Side-chain changes in an antibody Fv modelled against a streptococcal DUF6287 protein

The starting design is an antibody Fv that sits across strands and loops of a DUF6287 domain-containing protein from Streptococcus. Its VH loops cover a largely hydrophobic patch on the strands, while VL rests against the neighbouring, more polar loops. Every structure and outcome here is computed, and no binding was measured.

Target: MDISAIQNGDFSSVAGTWRNPTGIEFTFDKNGLVSDHSKISIEYAREIDHYLKASSVSKDGGAGAAIAFLPAGIPITMSVTSSSDNGYTDPSDTTQDRLWFGQQLINGHTDGFFYKVE

Starting design: VH: QVQLQQSGPRLVRPSQTLSLTCAISGDSVNSQLTIWSWIRQSPSRGLEWLGRTLLLPQWSNDYAVSVKSRITVNPDTSRNQFTLQLNSVTPEDTALYYCARKVINAYGLDIWGQGTLVTVSS VL: QSALTQPASVSGSPGQSITISCTGTSSNIGKYNYVSWYQQHPDKAPKVLLYEVSLRASGVSSRFSGSKSGNTASLTISGLQAEDQADYHCSSYAGSGVWVFGGGTKLTVL

In silico complex, binder last:
Amino acid sequence: MDISAIQNGDFSSVAGTWRNPTGIEFTFDKNGLVSDHSKISIEYAREIDHYLKASSVSKDGGAGAAIAFLPAGIPITMSVTSSSDNGYTDPSDTTQDRLWFGQQLINGHTDGFFYKVE
Amino acid sequence: QVQLQQSGPRLVRPSQTLSLTCAISGDSVNSQLTIWSWIRQSPSRGLEWLGRTLLLPQWSNDYAVSVKSRITVNPDTSRNQFTLQLNSVTPEDTALYYCARKVINAYGLDIWGQGTLVTVSS
Amino acid sequence: QSALTQPASVSGSPGQSITISCTGTSSNIGKYNYVSWYQQHPDKAPKVLLYEVSLRASGVSSRFSGSKSGNTASLTISGLQAEDQADYHCSSYAGSGVWVFGGGTKLTVL
């Protein structure tokens, strides 16, 4: 996972299919999210705590979500929602690259984390 | 505030198609990571998850094995609603039908419609 | 026949603790940590209490706690109160995008 490239609009390092623990999937290509209805906005994307925060926005009007691009070994933190929290621990498998989607972090909650399938 | 308002028939004849609508206010059916679900409840089976639709990256559906040959859940983006269609109903499909919302990386089914009691009878 | 087995009823007195079990299989509760619990008062839609086995939904009292061991999930209600009298339902992810519910448990507060 190359978060500097992603921040500049090159999604090649995350190309492929990603799945959460309950079977929900999505796909990236080199240009971003493969969707008629959704896209990744890098307009305000920034590196925080060694991972990249960006936004997933609906093309058709609707609530978007925060996205985090999490390299292996790098935990997600409450900084992703601009919050401080004295107890959050990343519940995901940090030995892998992960993507996180959501509007907030909830301690112990795992279904917002997506892993590359192949 | 998010609200789900259900509509549809109270009586359906055996072999007909049951069609229910869930109108959304305070949210959009196009909201990402948001799962739009149908659940039914009967005295004999309790709560029964029927299926769901989700936008990410395309519209995708999953259905309970028990009904998957007969069920369709469709988003309607122009009316900000989603629908249940259950074909070839029998009296065993008599139940209180709920629509409900689940946001990925949030609580379980956190917003429920008011329920629609559907009787399948001659 | 519900995919998950719950006792049909349980009872307790105010101030007591009670536990409601939810038993599935190695293909659902035994495999996944995606168990939710719902409270349902008469003529009302269910309300989420717990999700992902033990996490409380917003505004839910810490008197409600959850756990699982093997193929069985448990909801524990401590400091039982009259308003806890309701039906309680468990659910679990069952793989391949499919979710299942238990048959429900009626809690009576004596």

Numbering is sequential along each chain rather than by an antibody scheme. Binder residues carry the prefix VH or VL, and unprefixed residues belong to the target.

1. VH L56→F enlarges a CDR-H2 leucine that rests on F26. Against the starting design, the predicted binding advantage goes to the variant, which becomes the running best. The phenylalanine keeps F26 and also reaches I24, F101 and F114, so its ring probably fills this aromatic patch more fully than leucine does.

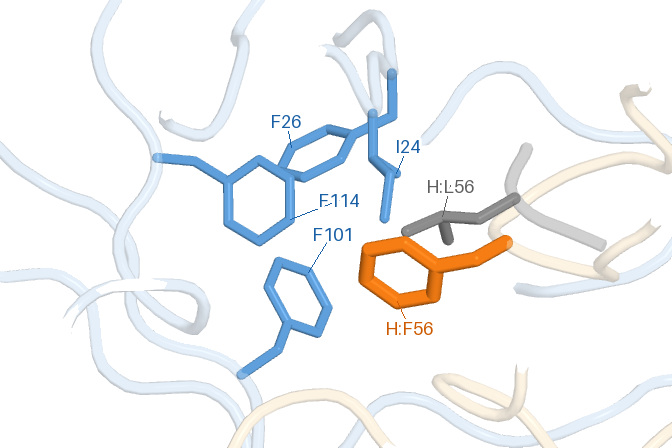
VH L56→F with target I24, F26, F101 and F114, showing the old side chain in gray, the new one in orange and target residues in blue. Here and below, any dashes link polar atoms that lie close in one sampled model; the description keeps to bonds found in a majority of the models.

2. VH W59→T/VH I104→Y changes a CDR-H2 tryptophan lying against H37 and a CDR-H3 isoleucine touching I24 and D111. Bearing these changes, the binder is predicted to bind less strongly, and the running best stands. The threonine only grazes H37, while the tyrosine trades I24 for F114. VH P57 also loses packing on L33 and S35, and VH K102 its salt bridge to D111. Reduced hydrophobic cover at either changed site could be responsible.

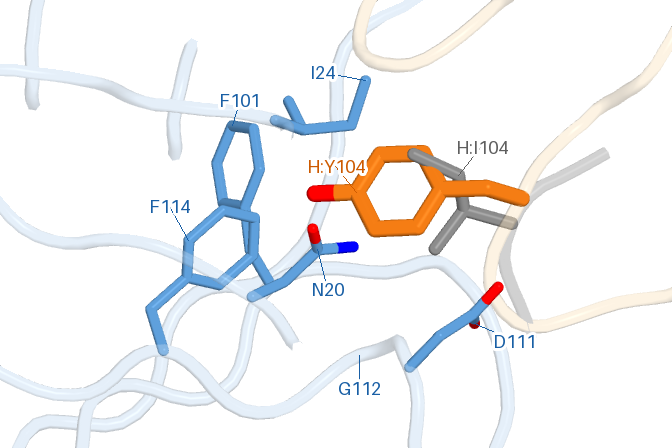
VH I104→Y with target I24, F101, D111 and F114.

3. VH R52→K/VL Y34→E alters a CDR-H2 arginine that skims T22 and I24, and a CDR-L1 tyrosine that contacts P21, T22 and D111 and hydrogen-bonds to T110. The variant is a far weaker predicted hit than the running best and is dropped. It has no reliably modelled position on the target. Replacing a well-packed ring with a negative charge beside D111 is a plausible cause, although the lysine may contribute.

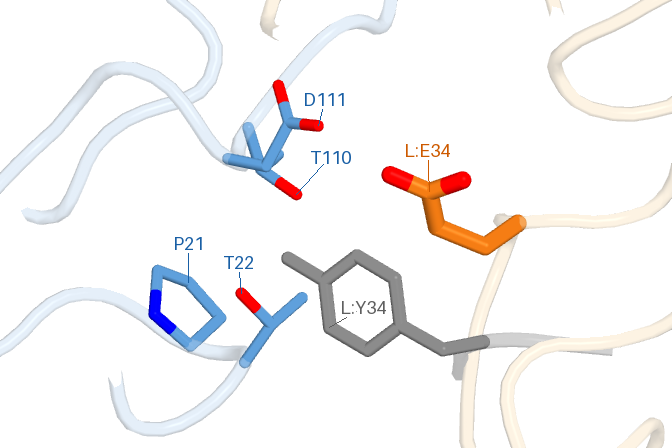
VL Y34→E with target P21, T22, T110 and D111.

4. VH Q32→T/VH F56→Y shortens a CDR-H1 glutamine that hydrogen-bonds to S38, S56 and A63, and adds a hydroxyl to the ring in the aromatic patch. In predicted binding, the running best keeps a large advantage. The variant's placement is uncertain. Threonine may fall short of the serines, or the hydroxyl may be costly to bury.

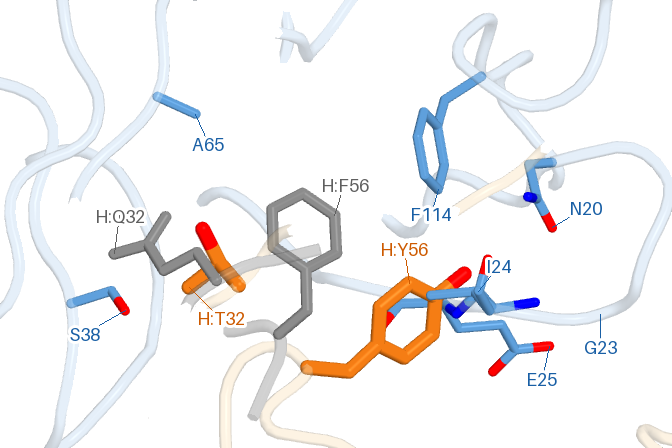
VH Q32→T/VH F56→Y laid onto the earlier design's pose, with target I24, S38, A65 and F114.

5. VH S31→M/VL Y93→N replaces a CDR-H1 serine that brushes A63 and a CDR-L3 tyrosine that lies against T22 and hydrogen-bonds to its backbone. With this pair, the binder is expected to bind less strongly, so neither change is kept. Methionine settles against A63, and asparagine still touches T22 but lacks the hydrogen bond. A new backbone bond from VL G97 to T22 apparently cannot offset this and the lost contacts of VH Q32 with A63 and VL Y34 with D111.

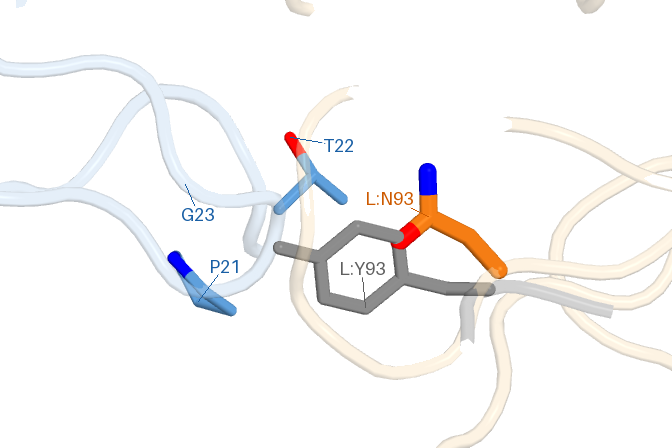
VL Y93→N with target P21, T22 and G23.

6. VH Q32→F/VH P57→F replaces the serine-binding glutamine and a CDR-H2 proline that touches F26, L33 and S35, with backbone hydrogen bonds to S35 and S38. The variant is a comparable predicted hit, and the running best is retained. VH F32 meets A65 and F101, while VH F57 contacts F26, L33, S38, S56 and F101 and keeps the bond to S35. Added nonpolar contact may roughly repay the lost hydrogen bonds.

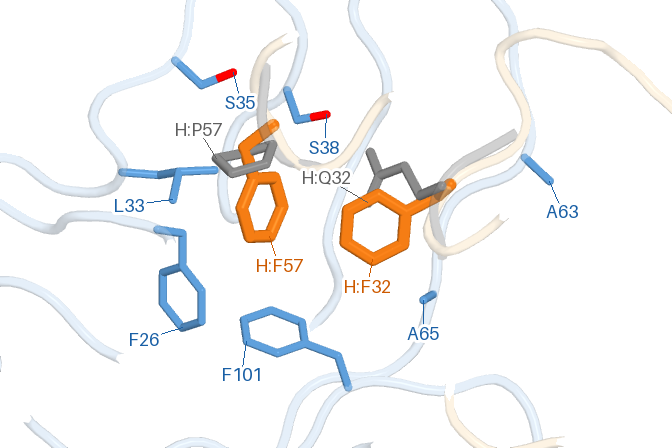
VH Q32→F/VH P57→F with target F26, L33, S35, S38, A65 and F101.

7. VH L55→G/VH Y107→D changes a CDR-H2 leucine resting on H37 and a CDR-H3 tyrosine with no consistent target contact in the running best. The computed binding advantage lies with the running best by a wide margin. No dependable complex emerges, so contacts cannot explain the result. Glycine might loosen its loop, or aspartate might be unwelcome in a loop that faces D111.

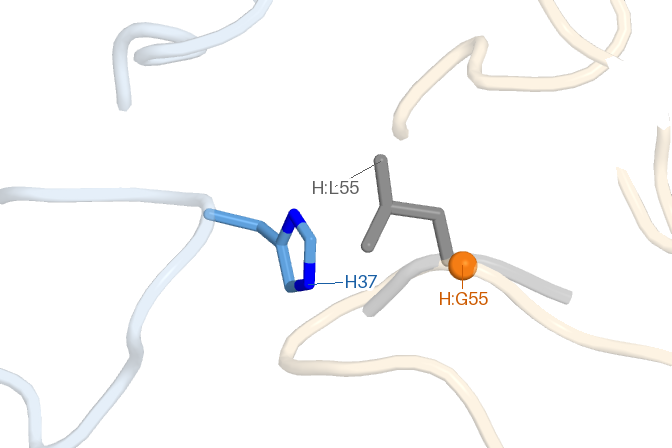
VH L55→G laid onto the earlier design's pose, with target H37.

8. VH L55→E/VH N105→R puts charges in place of the same leucine and a CDR-H3 asparagine that hydrogen-bonds to the backbones of F101 and G112 and, through its own backbone, to D111. So changed, the binder is predicted to bind far less strongly and is set aside. Its docking is unresolved. Arginine may be too bulky this close to the target's backbone, though the glutamate's effect cannot be separated.

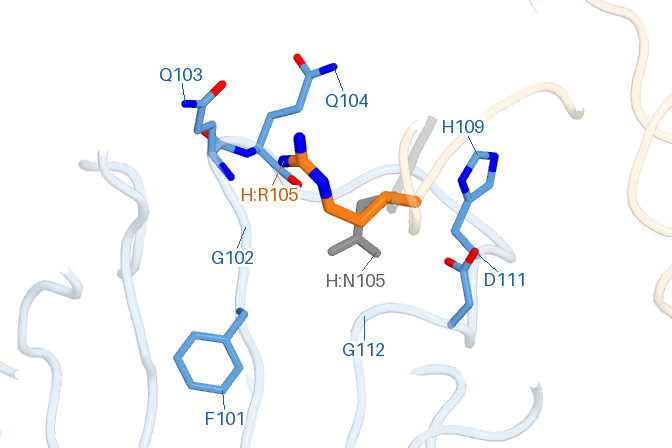
VH N105→R with target F101, H109, D111 and G112.

9. VH P57→F/VL Y93→T changes the proline beside F26, L33 and S35 together with the tyrosine that holds T22. This is a far weaker predicted hit, with no trustworthy binding geometry, and the running best stays. Since VH F57 is tolerated in variant 6 and variant 5 also suffers without VL Y93, suspicion falls on the tyrosine's loss. However, VH F57 might be acceptable only alongside VH F32.

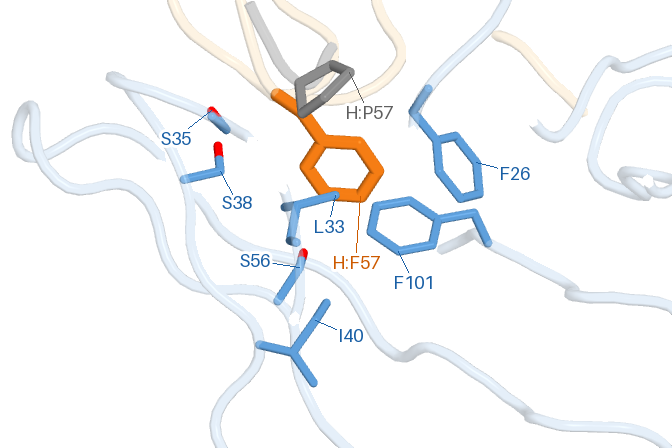
VH P57→F with target F26, L33, S35, S38 and F101.

10. VH L54→I moves the branch point of a CDR-H2 side chain that contacts I24. Predicted binding is a tie with the running best, and the leucine is kept. Isoleucine also lies against I24, suggesting that either aliphatic shape serves. The VH K102 salt bridge to D111 and the VH N105 bond to F101 disappear at no evident cost, so neither seems essential.

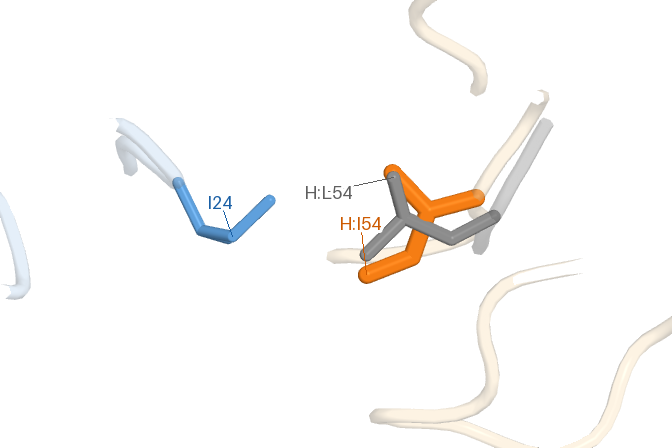
VH L54→I with target I24.

11. VL Y34→P removes the ring that spans P21, T22 and D111 and the hydrogen bond to T110. With this change alone, the binder is predicted to bind far less strongly and is discarded. It cannot be placed with confidence. Proline offers neither the broad surface nor the hydroxyl and may distort CDR-L1; with variant 3, this suggests that the tyrosine is an anchor.

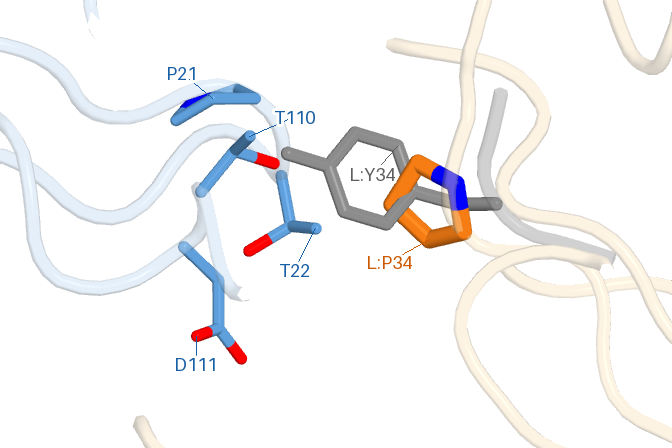
VL Y34→P with target P21, T22, T110 and D111.

12. VL E52→K reverses the charge of a CDR-L2 glutamate that touches H109, hydrogen-bonds to the side chain and backbone of T110, and sits near the similarly charged D111. The variant is a weaker predicted hit and is not carried forward. Lysine lies along G108, H109 and T110 and bonds to the G108 backbone. The T110 hydrogen bonds vanish, as do the links from VH A106 to H109 and VH K102 to D111. That network seems to outweigh any relief of repulsion.

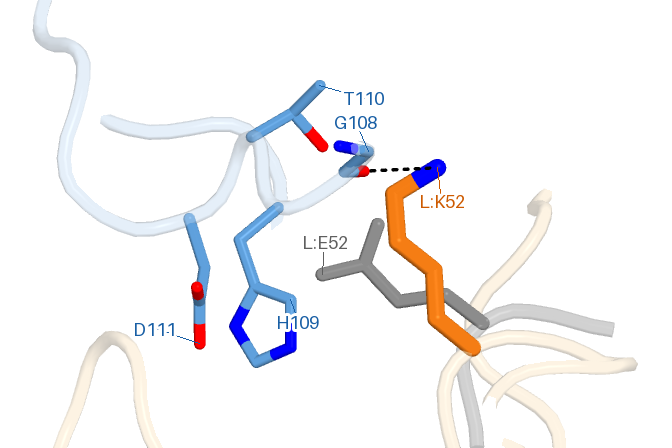
VL E52→K with target G108, H109, T110 and D111.

13. VH I35→L/VH N105→G changes a CDR-H1 isoleucine in marginal contact with I24 and the asparagine bonded to F101, G112 and D111. The modelled binding advantage goes to the variant, the new running best. Leucine remains marginal, while the glycine backbone bonds to both H109 and D111. CDR-H2 contacts also shift: VH Q58 gains F26 and T27, VH L55 leaves H37, and VH F56 leaves F26 and F101. Glycine may let CDR-H3 fit more closely, but neither change is tested alone.

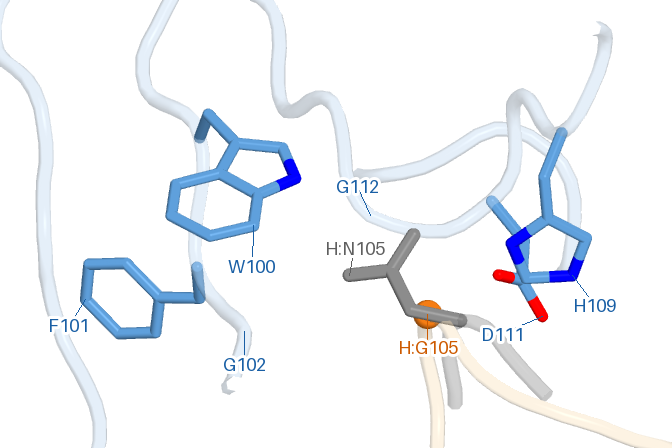
VH N105→G with target F101, H109, D111 and G112.

14. VH L55→P/VH Q58→D changes two CDR-H2 residues: the leucine, now without a persistent contact, and a glutamine that touches F26 and bonds to the T27 and V34 backbones. Bearing both, the binder is predicted to bind more strongly and becomes the running best. Proline only brushes H37 and S38. Aspartate hydrogen-bonds to S35 and the backbones of D36 and H37, despite the like charge on D36, and VH F56 regains F26. Proline may stiffen the loop while the carboxylate accepts bonds from backbone amides, though their separate shares are unknown.

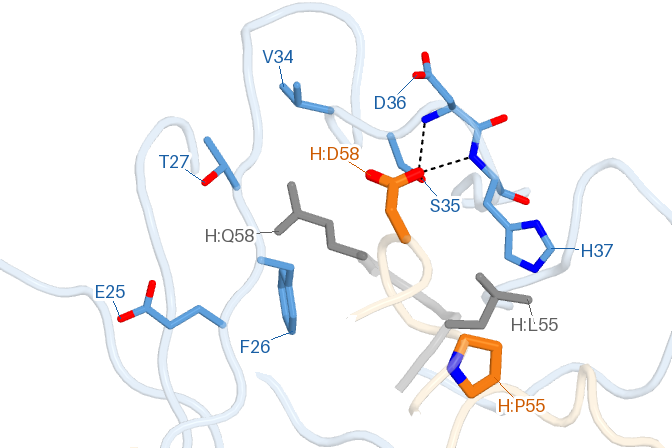
VH L55→P/VH Q58→D with target F26, S35, D36 and H37.

The best design overall is variant 14, which carries VH I35→L/VH L55→P/VH L56→F/VH Q58→D/VH N105→G. It is predicted to bind far better than the start, and its interface is modelled with confidence.

Final design: VH: QVQLQQSGPRLVRPSQTLSLTCAISGDSVNSQLTLWSWIRQSPSRGLEWLGRTLPFPDWSNDYAVSVKSRITVNPDTSRNQFTLQLNSVTPEDTALYYCARKVIGAYGLDIWGQGTLVTVSS VL: QSALTQPASVSGSPGQSITISCTGTSSNIGKYNYVSWYQQHPDKAPKVLLYEVSLRASGVSSRFSGSKSGNTASLTISGLQAEDQADYHCSSYAGSGVWVFGGGTKLTVL

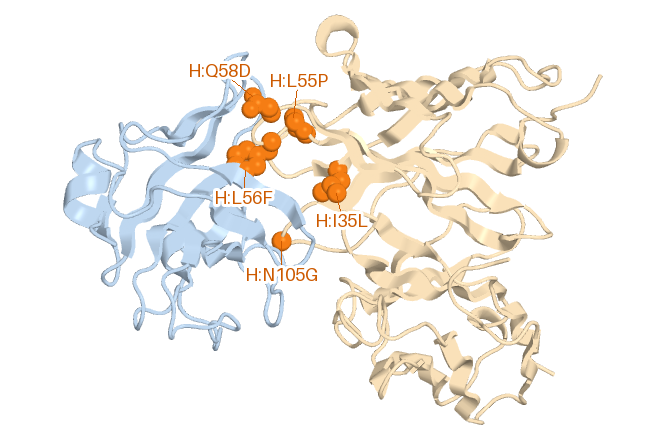
The whole final complex, with the target pale blue, the binder pale orange and side chains that differ from the start as orange spheres.

The predictions favor a hydrophobic centre bordered by hydrogen bonds. The centre takes phenylalanine at VH 56 against F26 and F101, the only gain traced to a single change, with aliphatic residues at VH 33 over A65 and F101 and at VH 54 and VH 104 over I24. At the border, they favor tyrosines at VL 34 and VL 93 around T22, and glutamate at VL 52 for T110. Paired changes also support aspartate at VH 58 facing S35 to H37, proline at VH 55, and glycine at VH 105 beside H109 and D111.

The predictions disfavor removing either VL tyrosine, or reversing the charge of VL E52 merely because D111 is near. Less certainly, since these changes come in pairs, they argue against a hydroxyl on the VH 56 ring, threonine at VH 32 or VH 59, glycine or glutamate at VH 55, aspartate at VH 107, and added bulk at VH 104 or VH 105.